Side-chain swaps in a minibinder against a bacterial NUDIX hydrolase

The starting design was an 80-residue minibinder: SSDEFRGDDPSHDPVAFDVLANLDVSSFSEEQHKAVRAFIEALEESVLQGEVTEELQETFRELIRVLEELGKTEEVARLI

Its target was a bacterial NUDIX hydrolase, or possibly one domain of it: MELFSKPSASAIITKNVNSKKYILIQERFKENSALENGLLEIPGGKIREFENIYDCLRREVKEETGLDVIKIQGENNSTIIDYNEYKVLNYTPFTCDQNIKGYYPIMTETFICEASGTLLTCTDEAKNQRWISLEELSNLLQSNESRFYPMHIAALKKYSNIFNV

This is the structural model for those sequences.
């Protein structure tokens, strides 16, 4: 039996408070994932069969944080080819990452997002959901990178290097 | 007329994000830092809205001018 990689979407949820930039960070809390539990991560999850990737982001962010995503990078510029047995979404994420070894064959596509609502701090798959400043994010990535879920390290470094100015 | 960018729109260009992610600003003057900051603020807003704003266009032109002043010709070529 041929085995396949699993597609997912991830959200860098940003906000500005008093001219400071923050992103939403949480602690991973997945069933049967002892090696990765407690690692710092951004919200996200696996894309369901035939699920529009933007719907996936809204669903996963709502489930994990209680927030309602109101803007997603590139959504307004995405297009759909609807022809015969196909409905093909064309989109561009902020960045993509793929695990190419080990036991978890996950791929993730990361989008910059804005959200609203009341943040939950404990849900079925995540806990300690909180806003951290870009300065704190940069410091953690620089001094203690191993605290992060590996699938998100490159995306967070890229985001921080661009937007922490 | 021509309110278009020099080159590609940076808010929809993966190459532009790569250039910005690797741009070392540690030696920039305060005025040059202001130009970068203004562009980055306009960029994120345009990315989230999916629209090219006048502010993004103006701040991008200023960013290119600053990079050319500093002799960062490879970065400019990739951005435009």
């Amino acid at each position: 039996m041929e085995l396949f990689s699993k597609p997912s979407a991830s959200a860098i949820i940003t906000k500005n408070v008093n001219s400071k930039k923050y992103i939403l960070i949480q602690e991973r809390f997945k069933e049967n994932s002892a090696l990765e539990n407690g690692l710092l991560e951004i919200p996200g999850g696996k894309i369901r069969e035939f699920e529009n990737i933007y719907d996936c982001l809204r669903r996963e962010v709502k489930e994990e944080t209680g927030l309602d995503v109101i803007k997603i990078q590139g959504e307004n510029n995405s297009t759909i080819i609807d022809y015969n047995e196909y409905k093909v979404l064309n989109y561009t994420p902020f960045t993509c990452d793929q695990n190419i070894k080990g036991y978890y064959p996950i791929m993730t596509e990361t989008f910059i997002c804005e959200a609203s609502g009341t943040l939950l701090t404990c849900t079925d798959e995540a806990k300690n959901q909180r806003w951290i400043s870009l300065e704190e994010l940069s410091n953690l990535l620089q001094s203690n990178e191993s605290r992060f879920y590996p699938m998100h390290i490159a995306a967070l470094k890229k985001y921080s290097n661009i937007f922490n100015v | 007329s021509s309110d278009e960018f020099r080159g590609d729109d940076p808010s929809h260009d993966p190459v532009a994000f790569d250039v910005l992610a690797n741009l070392d600003v540690s030696s920039f003057s305060e005025e040059q830092h202001k130009a970068v900051r203004a562009f980055i603020e306009a960029l994120e807003e345009s990315v989230l809205q999916g629209e090219v704003t006048e502010e993004l266009q103006e701040t991008f032109r200023e960013l290119i001018r600053v990079l050319e002043e500093l002799g960062k010709t490879e970065e400019v070529a990739r951005l435009i």

All structures and effects on binding here were a model's predictions, presumably sensible but never measured.

The binder sat on the target through two helices. From the first, Phe17, Leu20 and Ala21 gathered around target Ile162. From the second, Ile40, Leu43 and Glu44 met target Phe163, while Val47, Leu48 and Gln49 reached the target's stretch from Lys71 to Asn76. Each design was made from, and compared with, the best so far, called the template.

E45L was predicted to weaken binding sharply. Binder Glu45 had no steady partner on the target, yet with leucine there the complex could not be placed reliably. The contacts did not explain the loss.

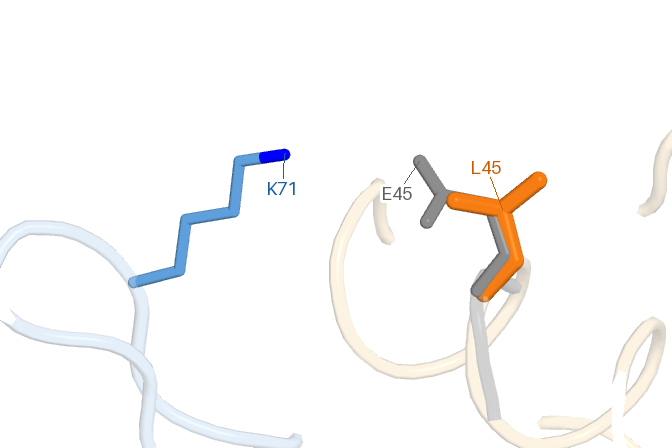
E45L overlaid on the template's pose near target Lys71, with the old side chain gray, the new one orange and the target blue. Dashes in these pictures mark polar contacts in a single prediction; some don't hold up in repeat predictions, and the text doesn't count them.

L48E scored far below the template. Binder Leu48 had rested against target Lys71, Ile112 and Cys113, and the variant found no dependable position. Burying a charge against these strands was probably costly.

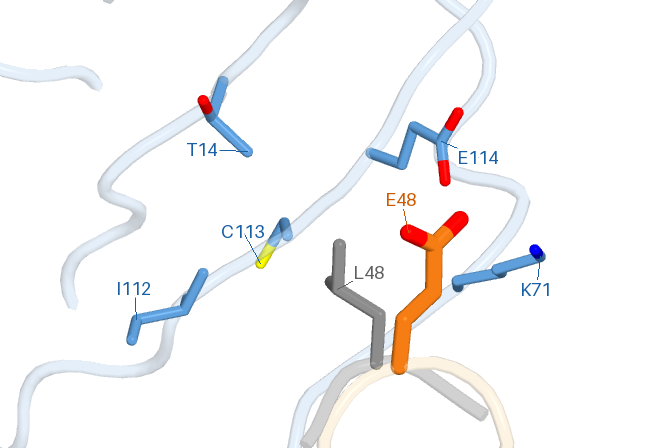
L48E overlaid on the template's pose, with target Lys71, Ile112 and Cys113.

With L43M+L48S, predicted affinity fell steeply and the docking became uncertain. Serine would leave much of binder Leu48's patch uncovered, but methionine also replaced the leucine touching target Phe163, so neither swap could be blamed alone.

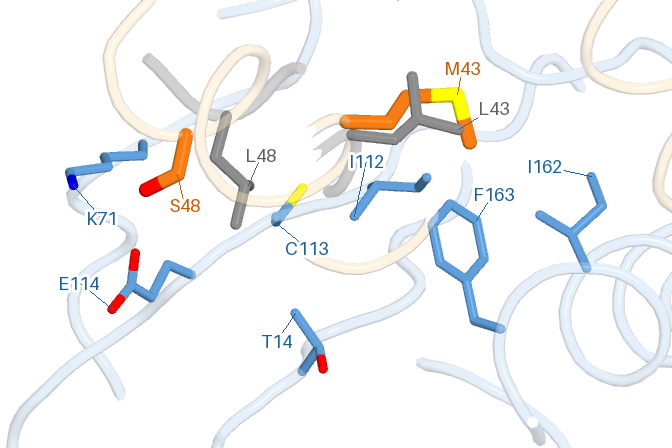
L43M+L48S overlaid on the template's pose, with target Lys71, Ile112 and Phe163.

E44M+G50S had a strongly negative predicted effect, leaving no clear binding mode. Binder Glu44 had formed a salt bridge to target Lys21 and a hydrogen bond to target Tyr159, while the loop residue Gly50 only grazed the target's Asn76 and Asn77. Losing either those bonds or glycine's backbone freedom might have mattered.

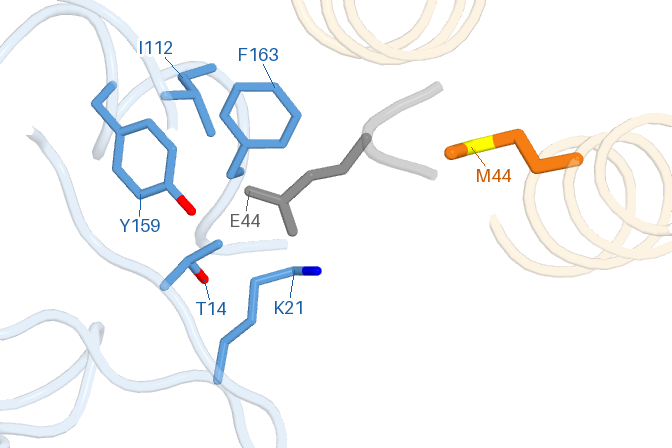
E44M overlaid on the template's pose, with target Lys21, Tyr159 and Phe163.

A21L was predicted to weaken binding greatly. Binder Ala21 had lain against target Ile162, and with leucine the placement was doubtful. There may have been too little room for more than a methyl group.

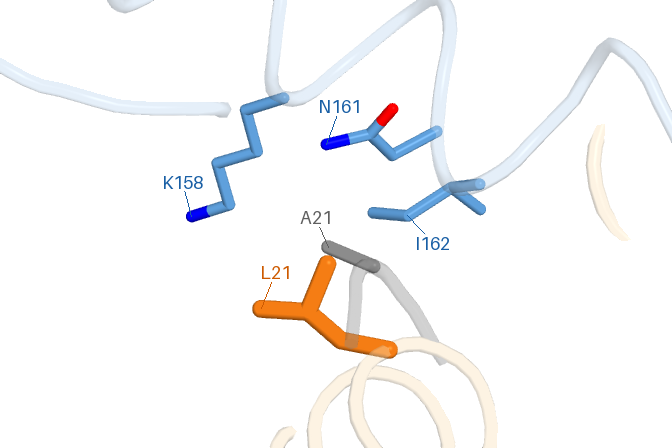
A21L beside target Lys158, Asn161 and Ile162.

E44L was predicted to strengthen binding and became the template. Leucine gave up glutamate's polar bonds but stayed against target Lys21 and Phe163 and added target Thr14. Binder Glu41 took over the salt bridge to Lys21, so the design seemingly gained nonpolar packing while keeping a charge pair.

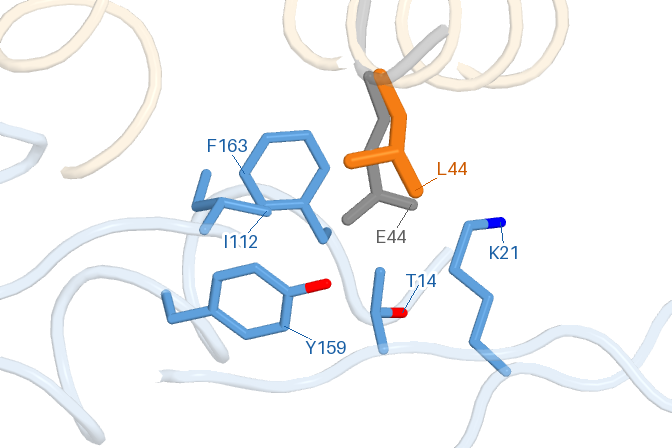
E44L among target Thr14, Lys21, Tyr159 and Phe163.

Q49T scored level with the template and was not kept. Both residues made a backbone hydrogen bond with target Asn76, an interaction apparently indifferent to this swap.

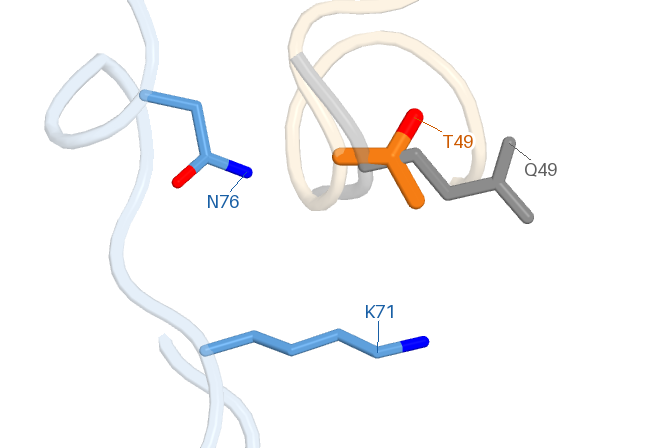
Q49T near target Lys71 and Asn76.

Predicted affinity fell sharply with F17L. Leucine still touched target Phe94 and Ile162, and binder Asp9 even gained a contact with target Asn77. The partners alone did not account for the drop, though the broader aromatic ring may have filled this hydrophobic site better.

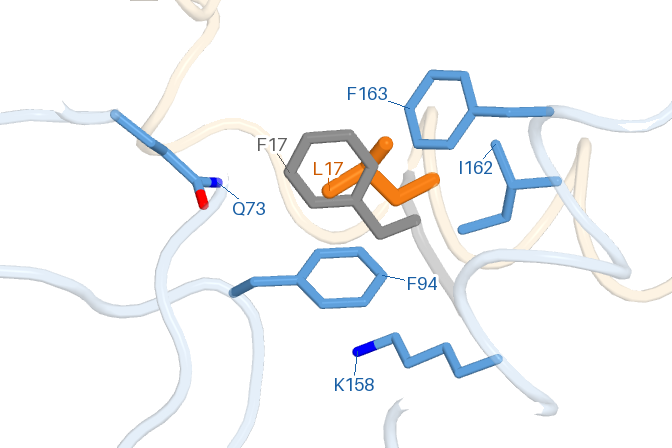
F17L with target Phe94, Ile162 and Phe163.

Q49N+I80R had a positive predicted effect, and both swaps were carried forward. Binder Asn49 kept the backbone bond with target Asn76 and added a hydrogen bond to target Lys71. Elsewhere, binder Pro14 reached target Thr92, binder Phe17 reached target Phe163, and binder Leu44 traded target Lys21 for Ile112. The binder's terminal residue had no lasting contact as isoleucine or arginine, making Asn49 the likelier contributor, although it was never tested alone.

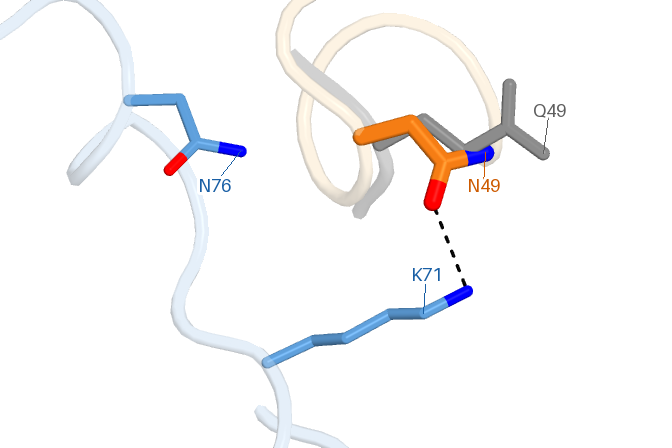
Q49N near target Lys71 and Asn76.

S46Y scored far below the template. Binder Ser46, in the second helix, had made no consistent contact, and the tyrosine variant could not be docked with confidence. The contacts offered no reason.

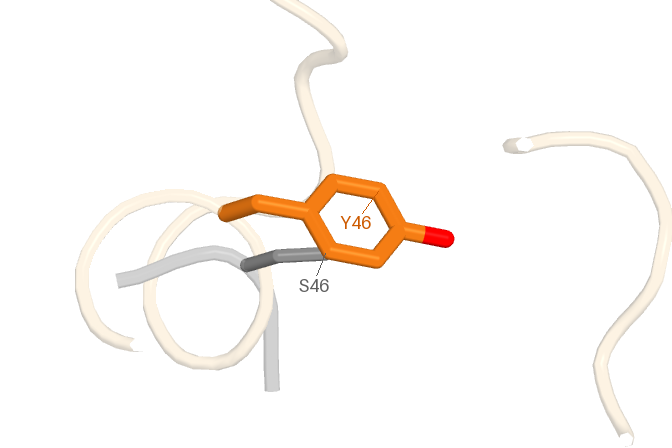
S46Y, with no target residue near enough to be drawn.

N49T was predicted to weaken binding severely. Threonine held the backbone bond with target Asn76 but lost the bond to target Lys71. The binder shifted, giving up its recent contacts with target Thr92, Phe163 and Ile112 through Pro14, Phe17 and Leu44, respectively. Asparagine seemed to help anchor this template's pose.

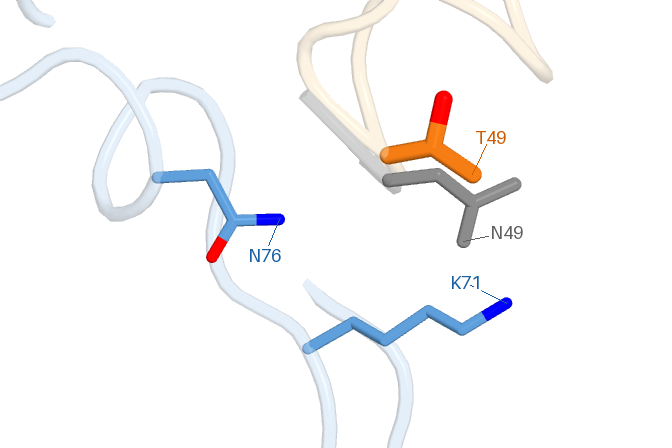
N49T beside target Lys71 and Asn76.

With H33K+S46Y, predicted affinity rose, and the pair entered the template. Binder Tyr46 formed a hydrogen bond to target Asn77. Binder Lys33, like the histidine before it, only brushed target Val165, but binder Arg37 gained a hydrogen bond to that valine's backbone. Since S46Y alone had fared badly on the same template, the tyrosine apparently depended on Lys33, for reasons the contacts left unclear.

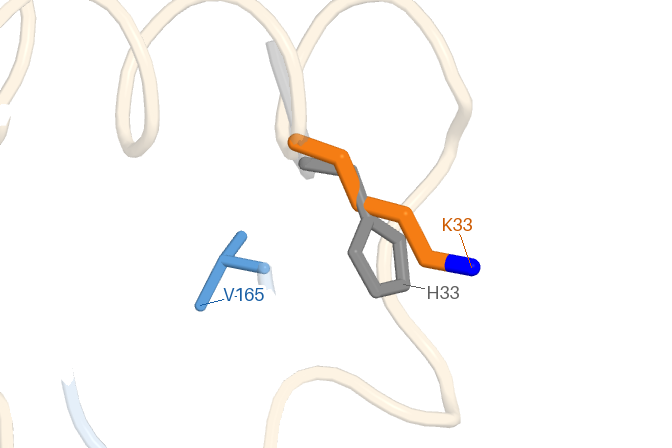
H33K near target Val165.

I40A scored above the template and was kept. Binder Ile40 had touched target Ile162, Phe163 and Val165, whereas alanine touched only Phe163. However, binder Ala21 now reached target Lys158, and binder Lys33 settled against target Val165. The smaller side chain probably let both helices sit closer.

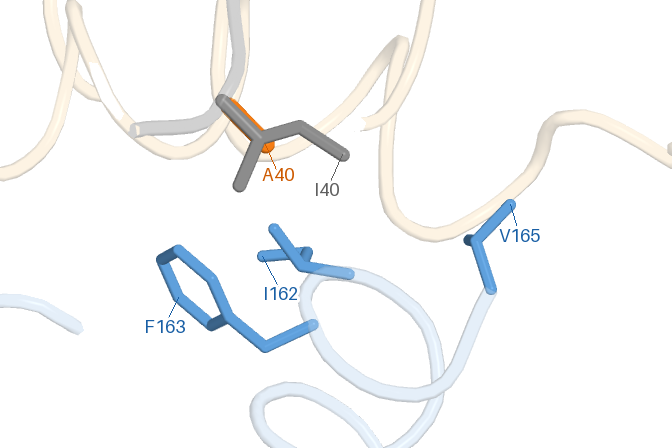
I40A facing target Ile162, Phe163 and Val165.

The predicted effect of Y46T was strongly negative, and no reliable pose remained. Binder Tyr46 had bonded to target Asn77. Threonine also carries a hydroxyl, but was probably too short to reach, and its branching suits a helix poorly.

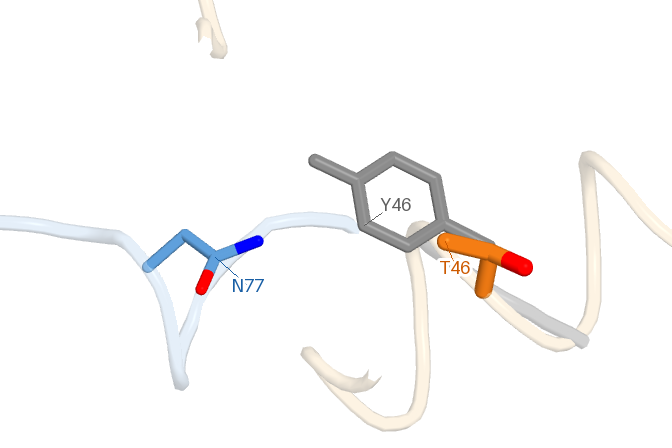
Y46T overlaid on the template's pose, with target Asn77.

N49T, applied to this later template, left predicted affinity essentially unchanged and was not adopted. Again the bond to target Lys71 disappeared and the backbone bond with target Asn76 stayed. The contacts gained in the meantime may have made asparagine dispensable.

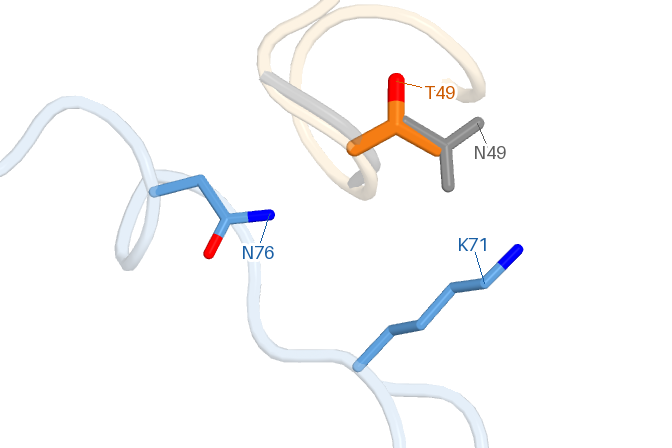
N49T with target Lys71 and Asn76.

A21I+G50L scored far below the template, with no trustworthy placement. Binder Ala21 had fitted against target Lys158 and Ile162, so crowding was plausible, as with A21L. Replacing the binder's flexible Gly50, at the fringe of target Asn76 and Asn77, could also have contributed.

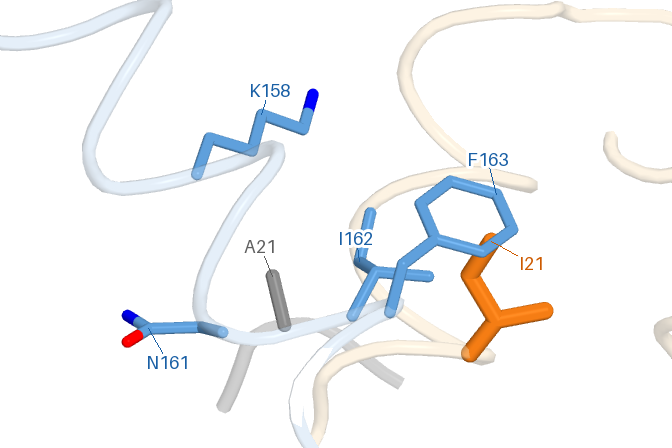
A21I overlaid on the template's pose, with target Lys158, Asn161 and Ile162.

A40V was predicted to weaken binding. Valine kept target Phe163 and regained target Ile162, but binder Val25 and Lys33 both lost target Val165. As with isoleucine, extra bulk here seemed to buy local contact at the expense of the wider fit.

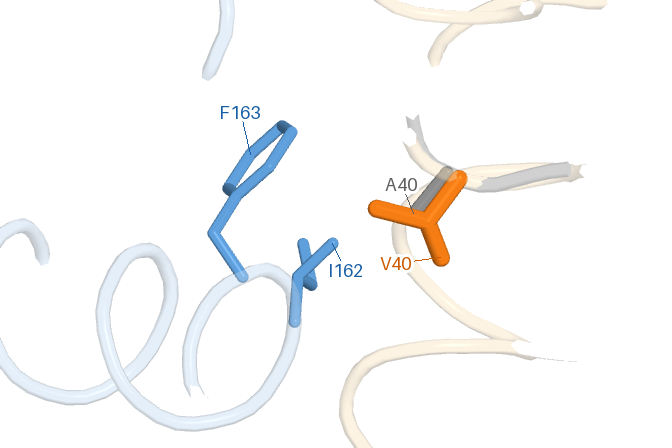
A40V facing target Ile162 and Phe163.

The best design overall carried H33K+I40A+E44L+S46Y+Q49N+I80R. It scored far above the start, with a confidently predicted interface.

Its sequence was: SSDEFRGDDPSHDPVAFDVLANLDVSSFSEEQKKAVRAFAEALLEYVLNGEVTEELQETFRELIRVLEELGKTEEVARLR

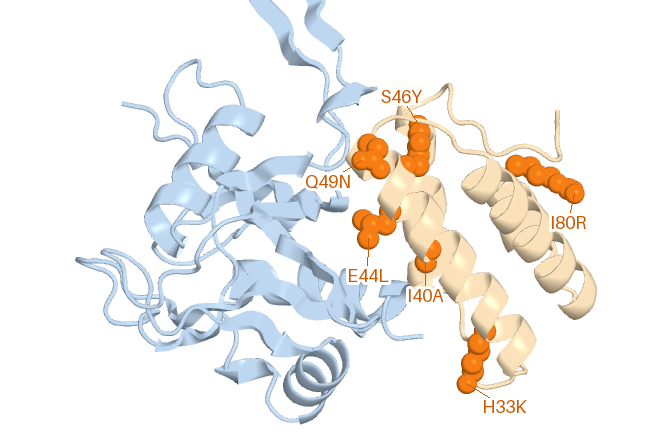
The whole final complex, with the target pale blue, the binder pale orange and side chains that differ from the start as orange spheres.

Against this target, the predictions favored hydrophobic side chains of carefully matched size. On the binder, that meant aromatic Phe17 against target Phe94, Ile162 and Phe163, Leu44 against target Ile112 and Phe163, and Leu48 on the strands around target Lys71 and Cys113. At binder positions 21 and 40, facing the target's last helix, they favored alanine.

Around this core they favored polar links from binder to target: Glu41 to Lys21, Arg37 to the backbone of Val165, Tyr46 to Asn77 when binder Lys33 was present, and Asn49 to Lys71, though threonine served about as well there in the final template. They argued against larger side chains at binder positions 21 and 40, leucine at 17, a negative charge at 48 and threonine at 46. Keeping binder Glu45 and Gly50 also looked prudent, although the need for the glutamate went unexplained and the glycine was only ever swapped alongside another residue.